Engineer: The binder covers a patch of an endonuclease from Bacteriovoracales, where a helix lies beside a few strands and the end of the chain passes close by. The binder itself is a helical minibinder of 65 residues.

Target: MNWYVYVILTTKGKLYTGISTDPERRFVEHLCDSKKGAKYFRTDSPVMIVHLEEFETMSEALKREIAIKKWPASKKRGLIPPEIN

Starting design: MKKKYEEALDLLLKAFPDPNQRFFVPKLIRILERKDDEDIFNKLIENFSKYFPKFRHEFLEILKQ

Predicted starting complex, target first:
Amino acid sequence: MNWYVYVILTTKGKLYTGISTDPERRFVEHLCDSKKGAKYFRTDSPVMIVHLEEFETMSEALKREIAIKKWPASKKRGLIPPEIN
Amino acid sequence: MKKKYEEALDLLLKAFPDPNQRFFVPKLIRILERKDDEDIFNKLIENFSKYFPKFRHEFLEILKQ
Repeated sequence: MNWYVYVILTTKGKLYTGISTDPERRFVEHLCDSKKGAKYFRTDSPVMIVHLEEFETMSEALKREIAIKKWPASKKRGLIPPEIN
Repeated sequence: MKKKYEEALDLLLKAFPDPNQRFFVPKLIRILERKDDEDIFNKLIENFSKYFPKFRHEFLEILKQ
């Protein structure tokens, strides 16, 4: 069973980082299931997964999640796709 | 069911032109097609319209279908 670190772009322009064995299911939970989705999404809403990494173990994914959460804002903004004007 | 999901796919691919940044778009549309839940689809399209002001009217037109 593989673990993933994912980063979600939100409607407020923020980046939410989490881990899951099924990031697509987790995204839908964040979008539409207030009981299963993260508390953060009570006041924001997901737009899209913009970053995804696969790991063999939960421990590896957790370590990577912590590392990504410590990234400077400029590095995190590199994950946000540019808008077409 | 293809029309509204194809329209959403095409619009999102225009909104995210960088292939490395849009890898999730086809997967997301396929999830929405599989669930075929109008509330989930509408919620996500509303979120896109909020985040992509240039494409807001086009996204909102999808919701009227």

Analyst: Every structure and every effect on binding here is computed by a predictive model, not measured. Each variant is compared with the parent sequence, meaning the best design so far.

Engineer: What does K43->F/K54->S do to the starting design?

Analyst: It is predicted to weaken binding sharply. In the parent, K43 on binder helix 3 hydrogen-bonds to the backbone of target L31 and lies against target C32, while loop residue K54 touches target N85. Phenylalanine cannot donate that bond, but the variant has no reliable placement, so the cause is uncertain.

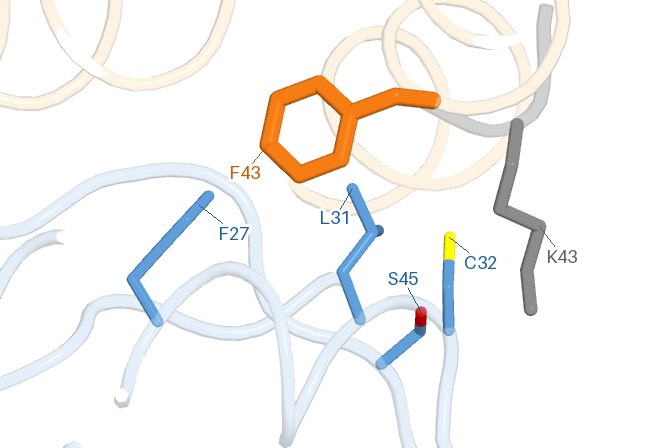
K43->F overlaid on the parent's pose near target F27, L31, C32 and S45, with the old side chain gray, the new one orange and the target blue. Dashes in these pictures mark polar contacts in a single prediction; only those that persist from model to model count as bonds in the text.

Engineer: And N47->A/F48->E, in helix 3?

Analyst: Predicted affinity falls steeply, and again the model cannot settle on a pose. Binder N47 hydrogen-bonds to target S45 and the backbone of target P46, and binder F48 rests on target V47. Alanine removes the bonding group and glutamate brings charge to a nonpolar contact, so either could be responsible.

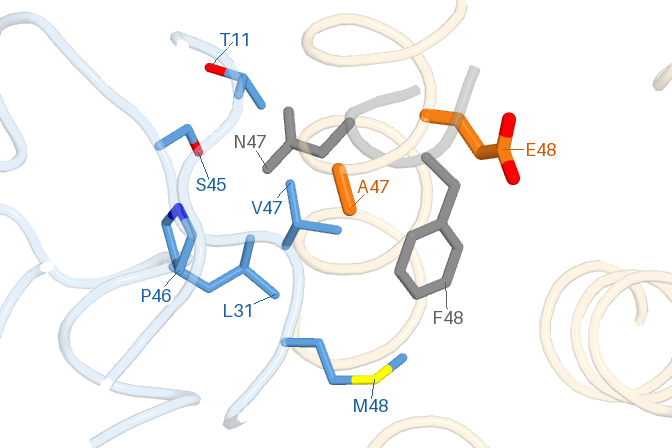
N47->A/F48->E overlaid on the parent's pose near target T11, S45, P46 and V47.

Engineer: How about F48->R/F52->H?

Analyst: That is predicted to weaken binding greatly, leaving no dependable pose. The parent's phenylalanines meet target V47 and, from the loop after helix 3, target E83. Both replacements are more polar, and with either charge now tried at binder position 48, I suspect it prefers a nonpolar side chain.

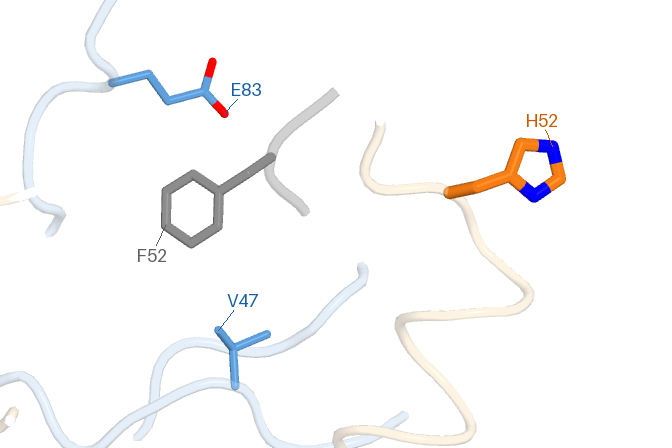
F52->H overlaid on the parent's pose near target V47 and E83.

Engineer: What happens with F16->A/Q21->I?

Analyst: There is a large fall in predicted affinity. Binder F16, in the loop before helix 2, covers target M48 and P81, whereas alanine makes no lasting contact. Binder position 21 trades target P81 for M48, and binder N47 loses its bond to target S45. The starting design remains the parent sequence.

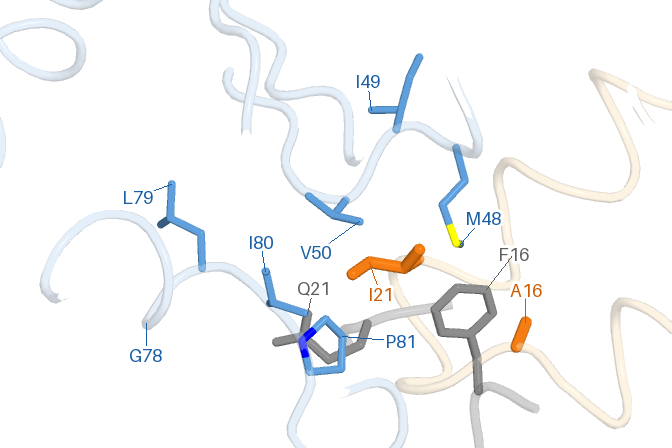
F16->A/Q21->I beside target M48, I49 and P81.

Engineer: What about D18->N/N20->L?

Analyst: Predicted affinity rises. Neither original residue holds a steady contact. Now binder N18, in the loop, touches target P81 and hydrogen-bonds to target E83, while L20 on helix 2 lies across the target strand at I49, V50 and H51. Removing a negative charge near a glutamate and covering a strand with leucine could both help. This variant becomes the parent sequence.

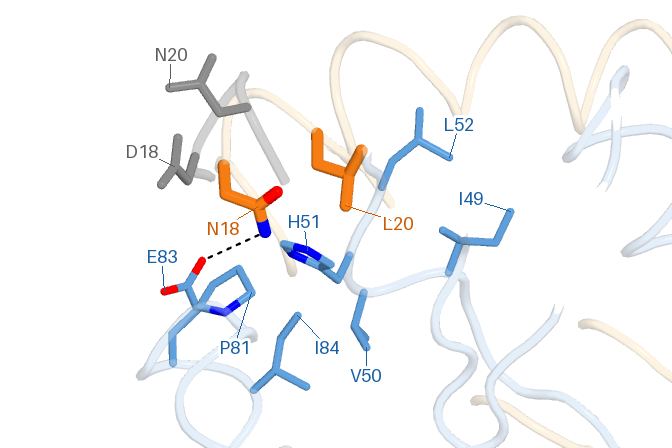
D18->N/N20->L, with the old binder overlaid on the new pose, beside target I49, V50, H51, P81 and E83.

Engineer: On that parent, what does N47->Q/F52->V give?

Analyst: It is predicted to weaken binding substantially. The longer glutamine keeps the bond to the target's P46 backbone but misses S45. Binder F52 sits on target L9, V47 and M48 in this parent, and valine, probably too short for that hydrophobic patch, only grazes target E83. Binder N18 also lets go of the target.

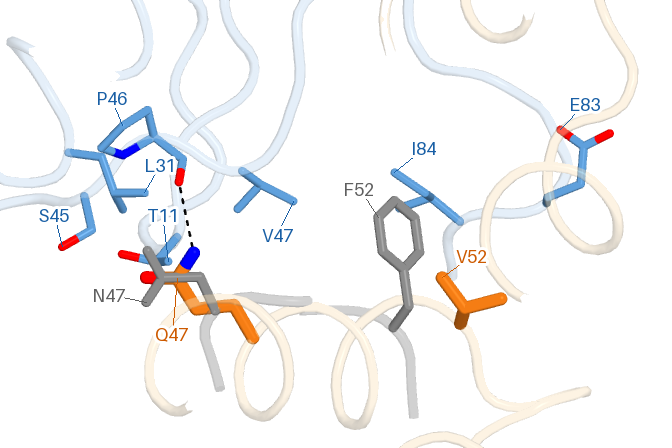
N47->Q/F52->V beside target S45, P46, V47 and E83.

Engineer: And F24->S/L44->F?

Analyst: This pair is predicted to strengthen binding. On helix 2, serine gives up the ring's contact with target L52 but hydrogen-bonds to target E24. On helix 3, phenylalanine meets target F27 and L31 as leucine did, perhaps filling the space better. Binder I31 also gains target R25 and V28. The credit cannot be divided, and both edits enter the parent sequence.

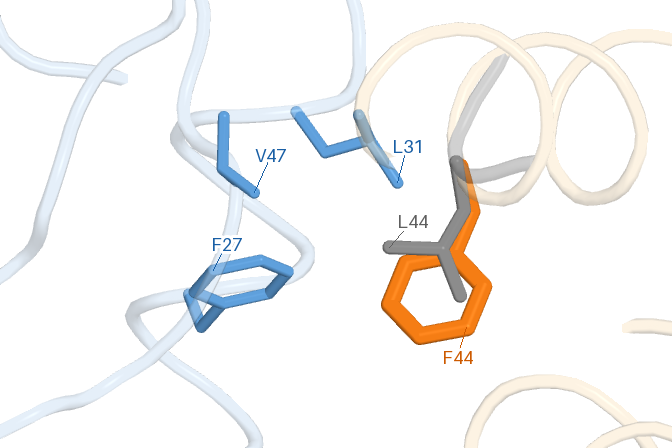
L44->F beside target F27, L31 and V47.

Engineer: How does L20->H/F48->Y fare?

Analyst: Predicted affinity falls. Histidine keeps the leucine's current partners, target V50, H51 and L52, and tyrosine stays on target V47 and M48. Added polarity may suit these largely nonpolar spots poorly, but the visible loss is elsewhere, as binder N18 leaves target P81 and E83.

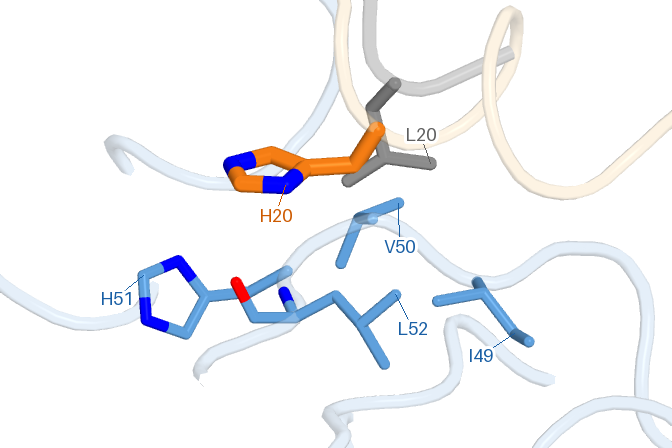
L20->H beside target V50, H51 and L52.

Engineer: What about K27->R/F48->I?

Analyst: Predicted affinity is about the same. Arginine on binder helix 2 keeps a positive charge against target E24. Isoleucine leaves target M48 and only brushes V47, so binder position 48 apparently can do without a ring if it stays nonpolar. The parent sequence stands.

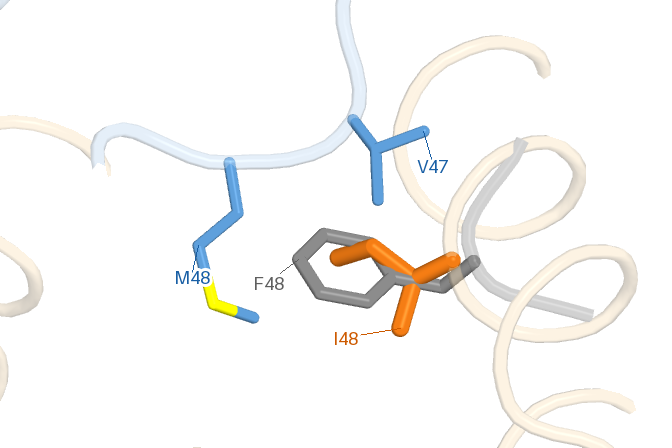
F48->I beside target V47 and M48.

Engineer: And K27->R/I40->G?

Analyst: Predicted binding hardly changes. Arginine again rests on target E24. Binder I40 in helix 3 leans on target C32, and glycine leaves only a faint touch there and at target L31, which suggests that this contact contributes little.

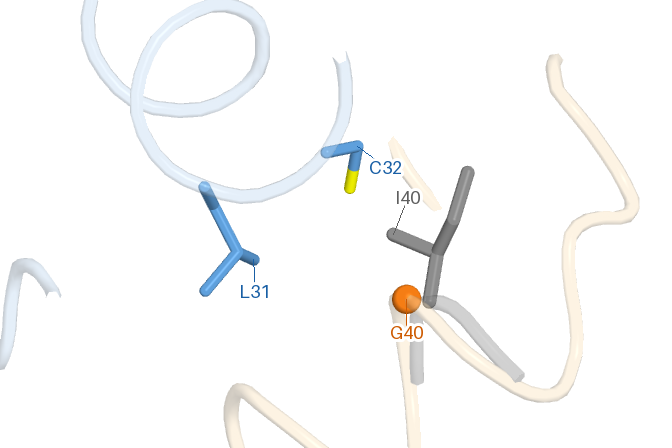
I40->G beside target L31 and C32.

Engineer: What comes of F16->S/S24->I?

Analyst: Predicted affinity holds level. Binder position 16 exchanges packing on target M48 and I84 for a hydrogen bond to target E83. Position 24 does the reverse, dropping its bond to target E24 to pack on target I49. Binder Y51 also gains bonds to the target backbone at T10 and G13, so gains may offset losses. Neither edit is kept.

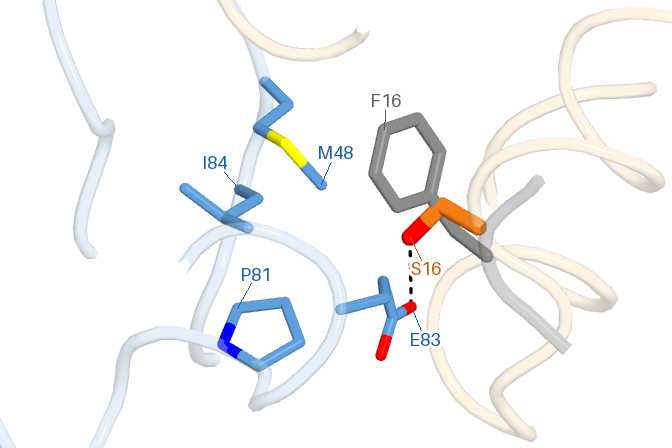
F16->S beside target M48, E83 and I84.

Engineer: How about K43->E/F52->Y?

Analyst: It is predicted to weaken binding. Glutamate cannot donate the lysine's bond to the target's L31 backbone and bonds to target S45 instead. Tyrosine keeps target V47 but moves from L9 and M48 toward I84, possibly because its hydroxyl fits that hydrophobic patch poorly. Binder N18 detaches too, and a new salt bridge from binder K27 to target E24 is not enough to compensate.

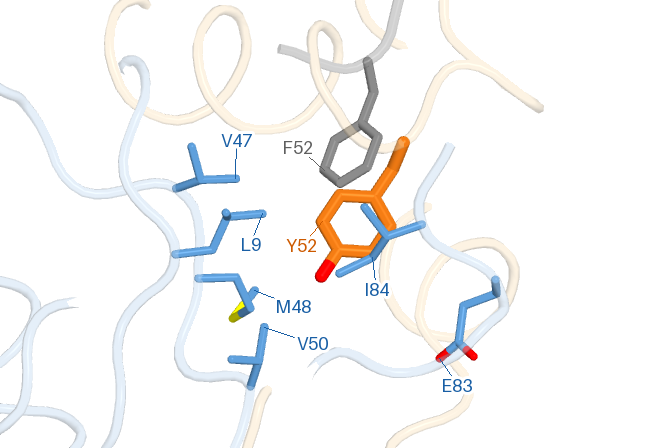
F52->Y beside target L9, V47, M48 and I84.

Engineer: What does L28->D/K35->H do, in helix 2?

Analyst: Predicted affinity falls a long way. Binder L28 lies on target E24 and F27, while aspartate abandons them and bonds to the target's I49 backbone. An acid is probably unwelcome between a glutamate and an aromatic ring. Histidine scarcely reaches the lysine's partner, target V28, and binder L20 slips off target V50 and H51.

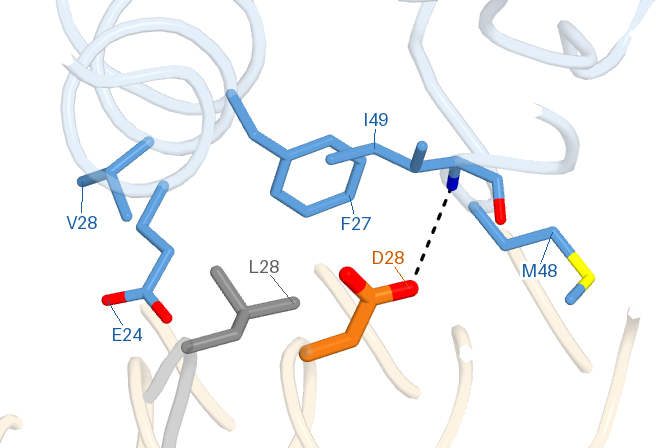
L28->D beside target E24, F27 and I49.

Engineer: And F44->W/N47->Q?

Analyst: The pair is predicted to weaken binding. Tryptophan stays on target F27 and L31 and adds a bond to the target's V47 backbone. Glutamine, however, loses the asparagine's bonds to target S45 and P46. Both variants with glutamine miss S45, hinting that length matters, though the bulkier ring may share the blame.

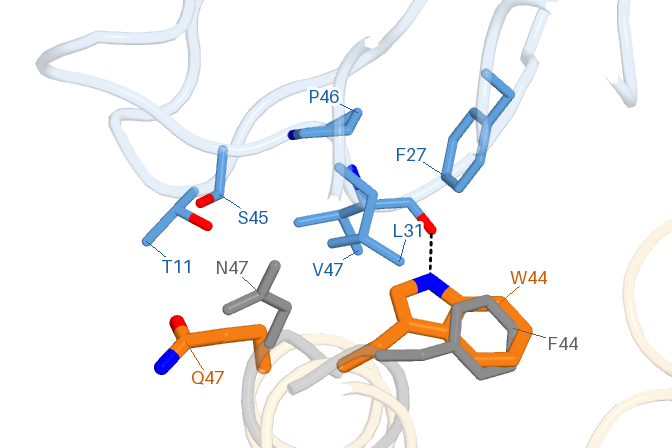
F44->W/N47->Q beside target F27, L31, S45, P46 and V47.

Engineer: What about L20->V/Y51->R?

Analyst: Predicted affinity is essentially unchanged. Valine still gives the binder a nonpolar contact with the target strand, now at I49, V50 and H51. Arginine on helix 3 loses target L9 but keeps the tyrosine's other partners, target T11, G13 and V47, perhaps using its long stem in place of the ring. The parent sequence stays.

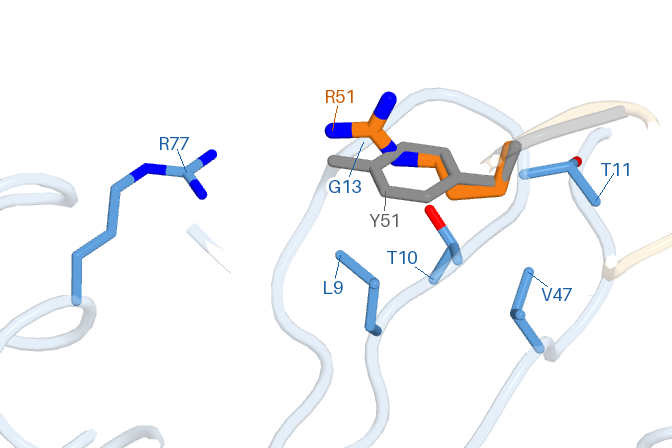
Y51->R beside target L9, T11, G13 and V47.

Engineer: How does Q21->I/F23->R turn out?

Analyst: Predicted affinity falls. In this parent, Q21 on helix 2 touches target M48 and hydrogen-bonds to the target's I49 backbone. Isoleucine preserves the packing but has no side-chain group for the bond. Binder F23 covers target L52, whereas arginine merely skims target Y4. Binder N18 comes away from the target as well.

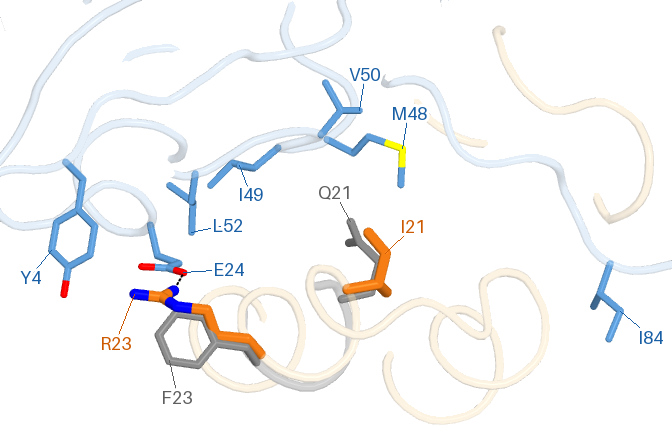
Q21->I/F23->R beside target Y4, M48, I49 and L52.

Engineer: And F16->Y/Q21->E?

Analyst: That is predicted to weaken binding severely. Glutamate has the shape of glutamine but lacks its hydrogen-bond donor, and it holds no steady contact. Tyrosine takes over the bond to the target's I49 backbone and keeps target M48 but loses I84. Binder F44 and F48 also lose some packing, so the disturbance extends to helix 3.

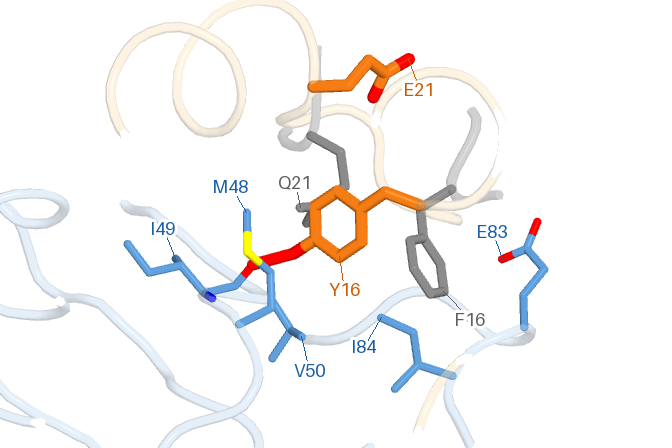
F16->Y/Q21->E beside target M48, I49 and I84.

Engineer: What is the effect of K27->Y/F44->Y?

Analyst: Predicted affinity falls sharply. Binder position 27 still meets target E24, and position 44 still meets target F27 and L31, so these contacts don't explain it. Losing a positive charge or burying a hydroxyl might. Further off, binder L20 loses target V50 and H51, and binder Q21 loses its backbone bond.

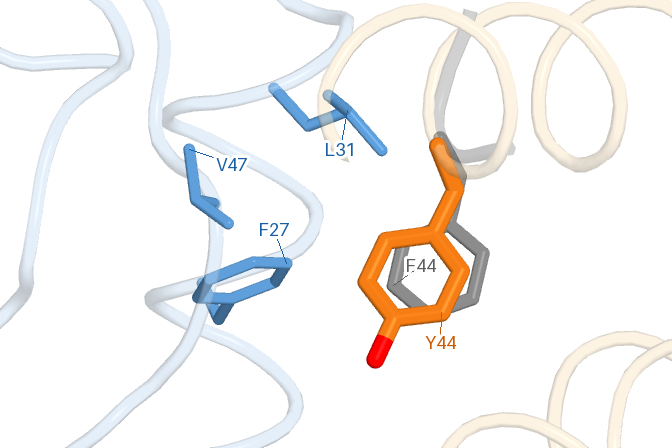
F44->Y beside target F27, L31 and V47.

Engineer: And L32->Y/I40->L?

Analyst: It is predicted to weaken binding heavily. Tyrosine on helix 2 adds target L31 to the leucine's contact with target V28, and binder position 40 spreads from target C32 onto those same residues. Meanwhile, binder F44 loses target L31 and binder I31 loses target R25. The new side chains may crowd the target helix and displace more useful packing.

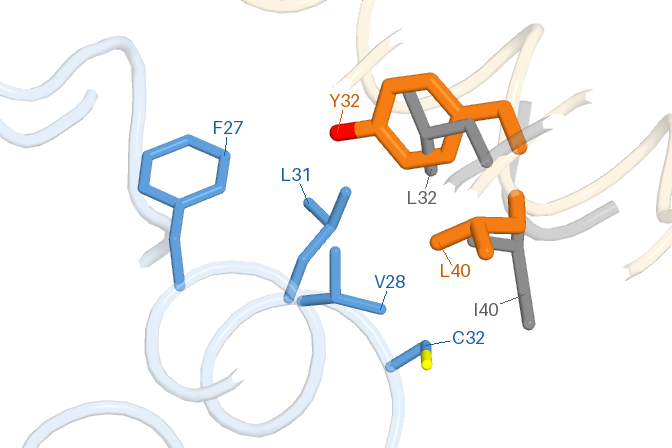
L32->Y/I40->L beside target V28, L31 and C32.

Engineer: Which design is best overall?

Analyst: The parent sequence carrying D18->N/N20->L/F24->S/L44->F. Its predicted affinity is far above that of the starting design, and its interface is modelled with confidence.

Final design: MKKKYEEALDLLLKAFPNPLQRFSVPKLIRILERKDDEDIFNKFIENFSKYFPKFRHEFLEILKQ

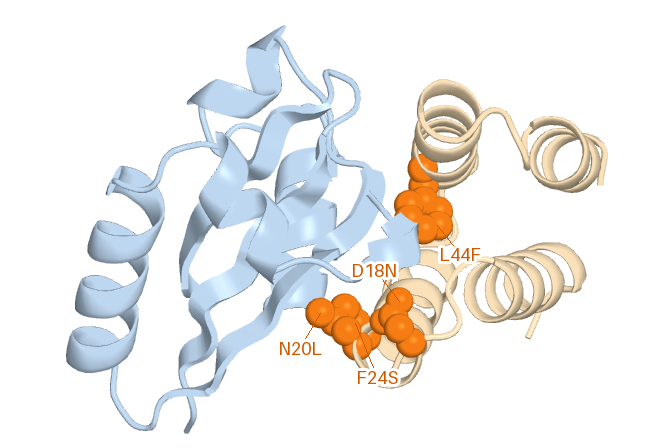
The whole final complex, with the target pale blue, the binder pale orange and the side chains that differ from the start as orange spheres.

Engineer: So what does this target want from a binder?

Analyst: The predictions favor a hydrophobic center surrounded by well-placed hydrogen bonds, although every edit comes in a pair, so individual roles are inferred. Binder L28 and F44 cover the target helix around F27, and binder F52 covers target L9, V47 and M48. Binder positions 20 and 48 suit nonpolar side chains, with some freedom in size.

Around that center, the predictions favor neutral amides on the binder: N18 for target E83, Q21 for the target's I49 backbone, and N47 for target S45 and P46. Binder K43 donates a bond to the target's L31 backbone, and lysine or arginine at binder position 27 suits target E24. Binder positions 16, 24, 40 and 51 accept quite different side chains in some combinations.

The things to avoid are charge at binder position 48, acids at 21, 28 or 43, tyrosine in place of the phenylalanines at 44, 48 or 52, and crowding around target V28 and L31. A new local contact is not enough to raise predicted affinity, particularly when the binder's hold elsewhere on the target loosens.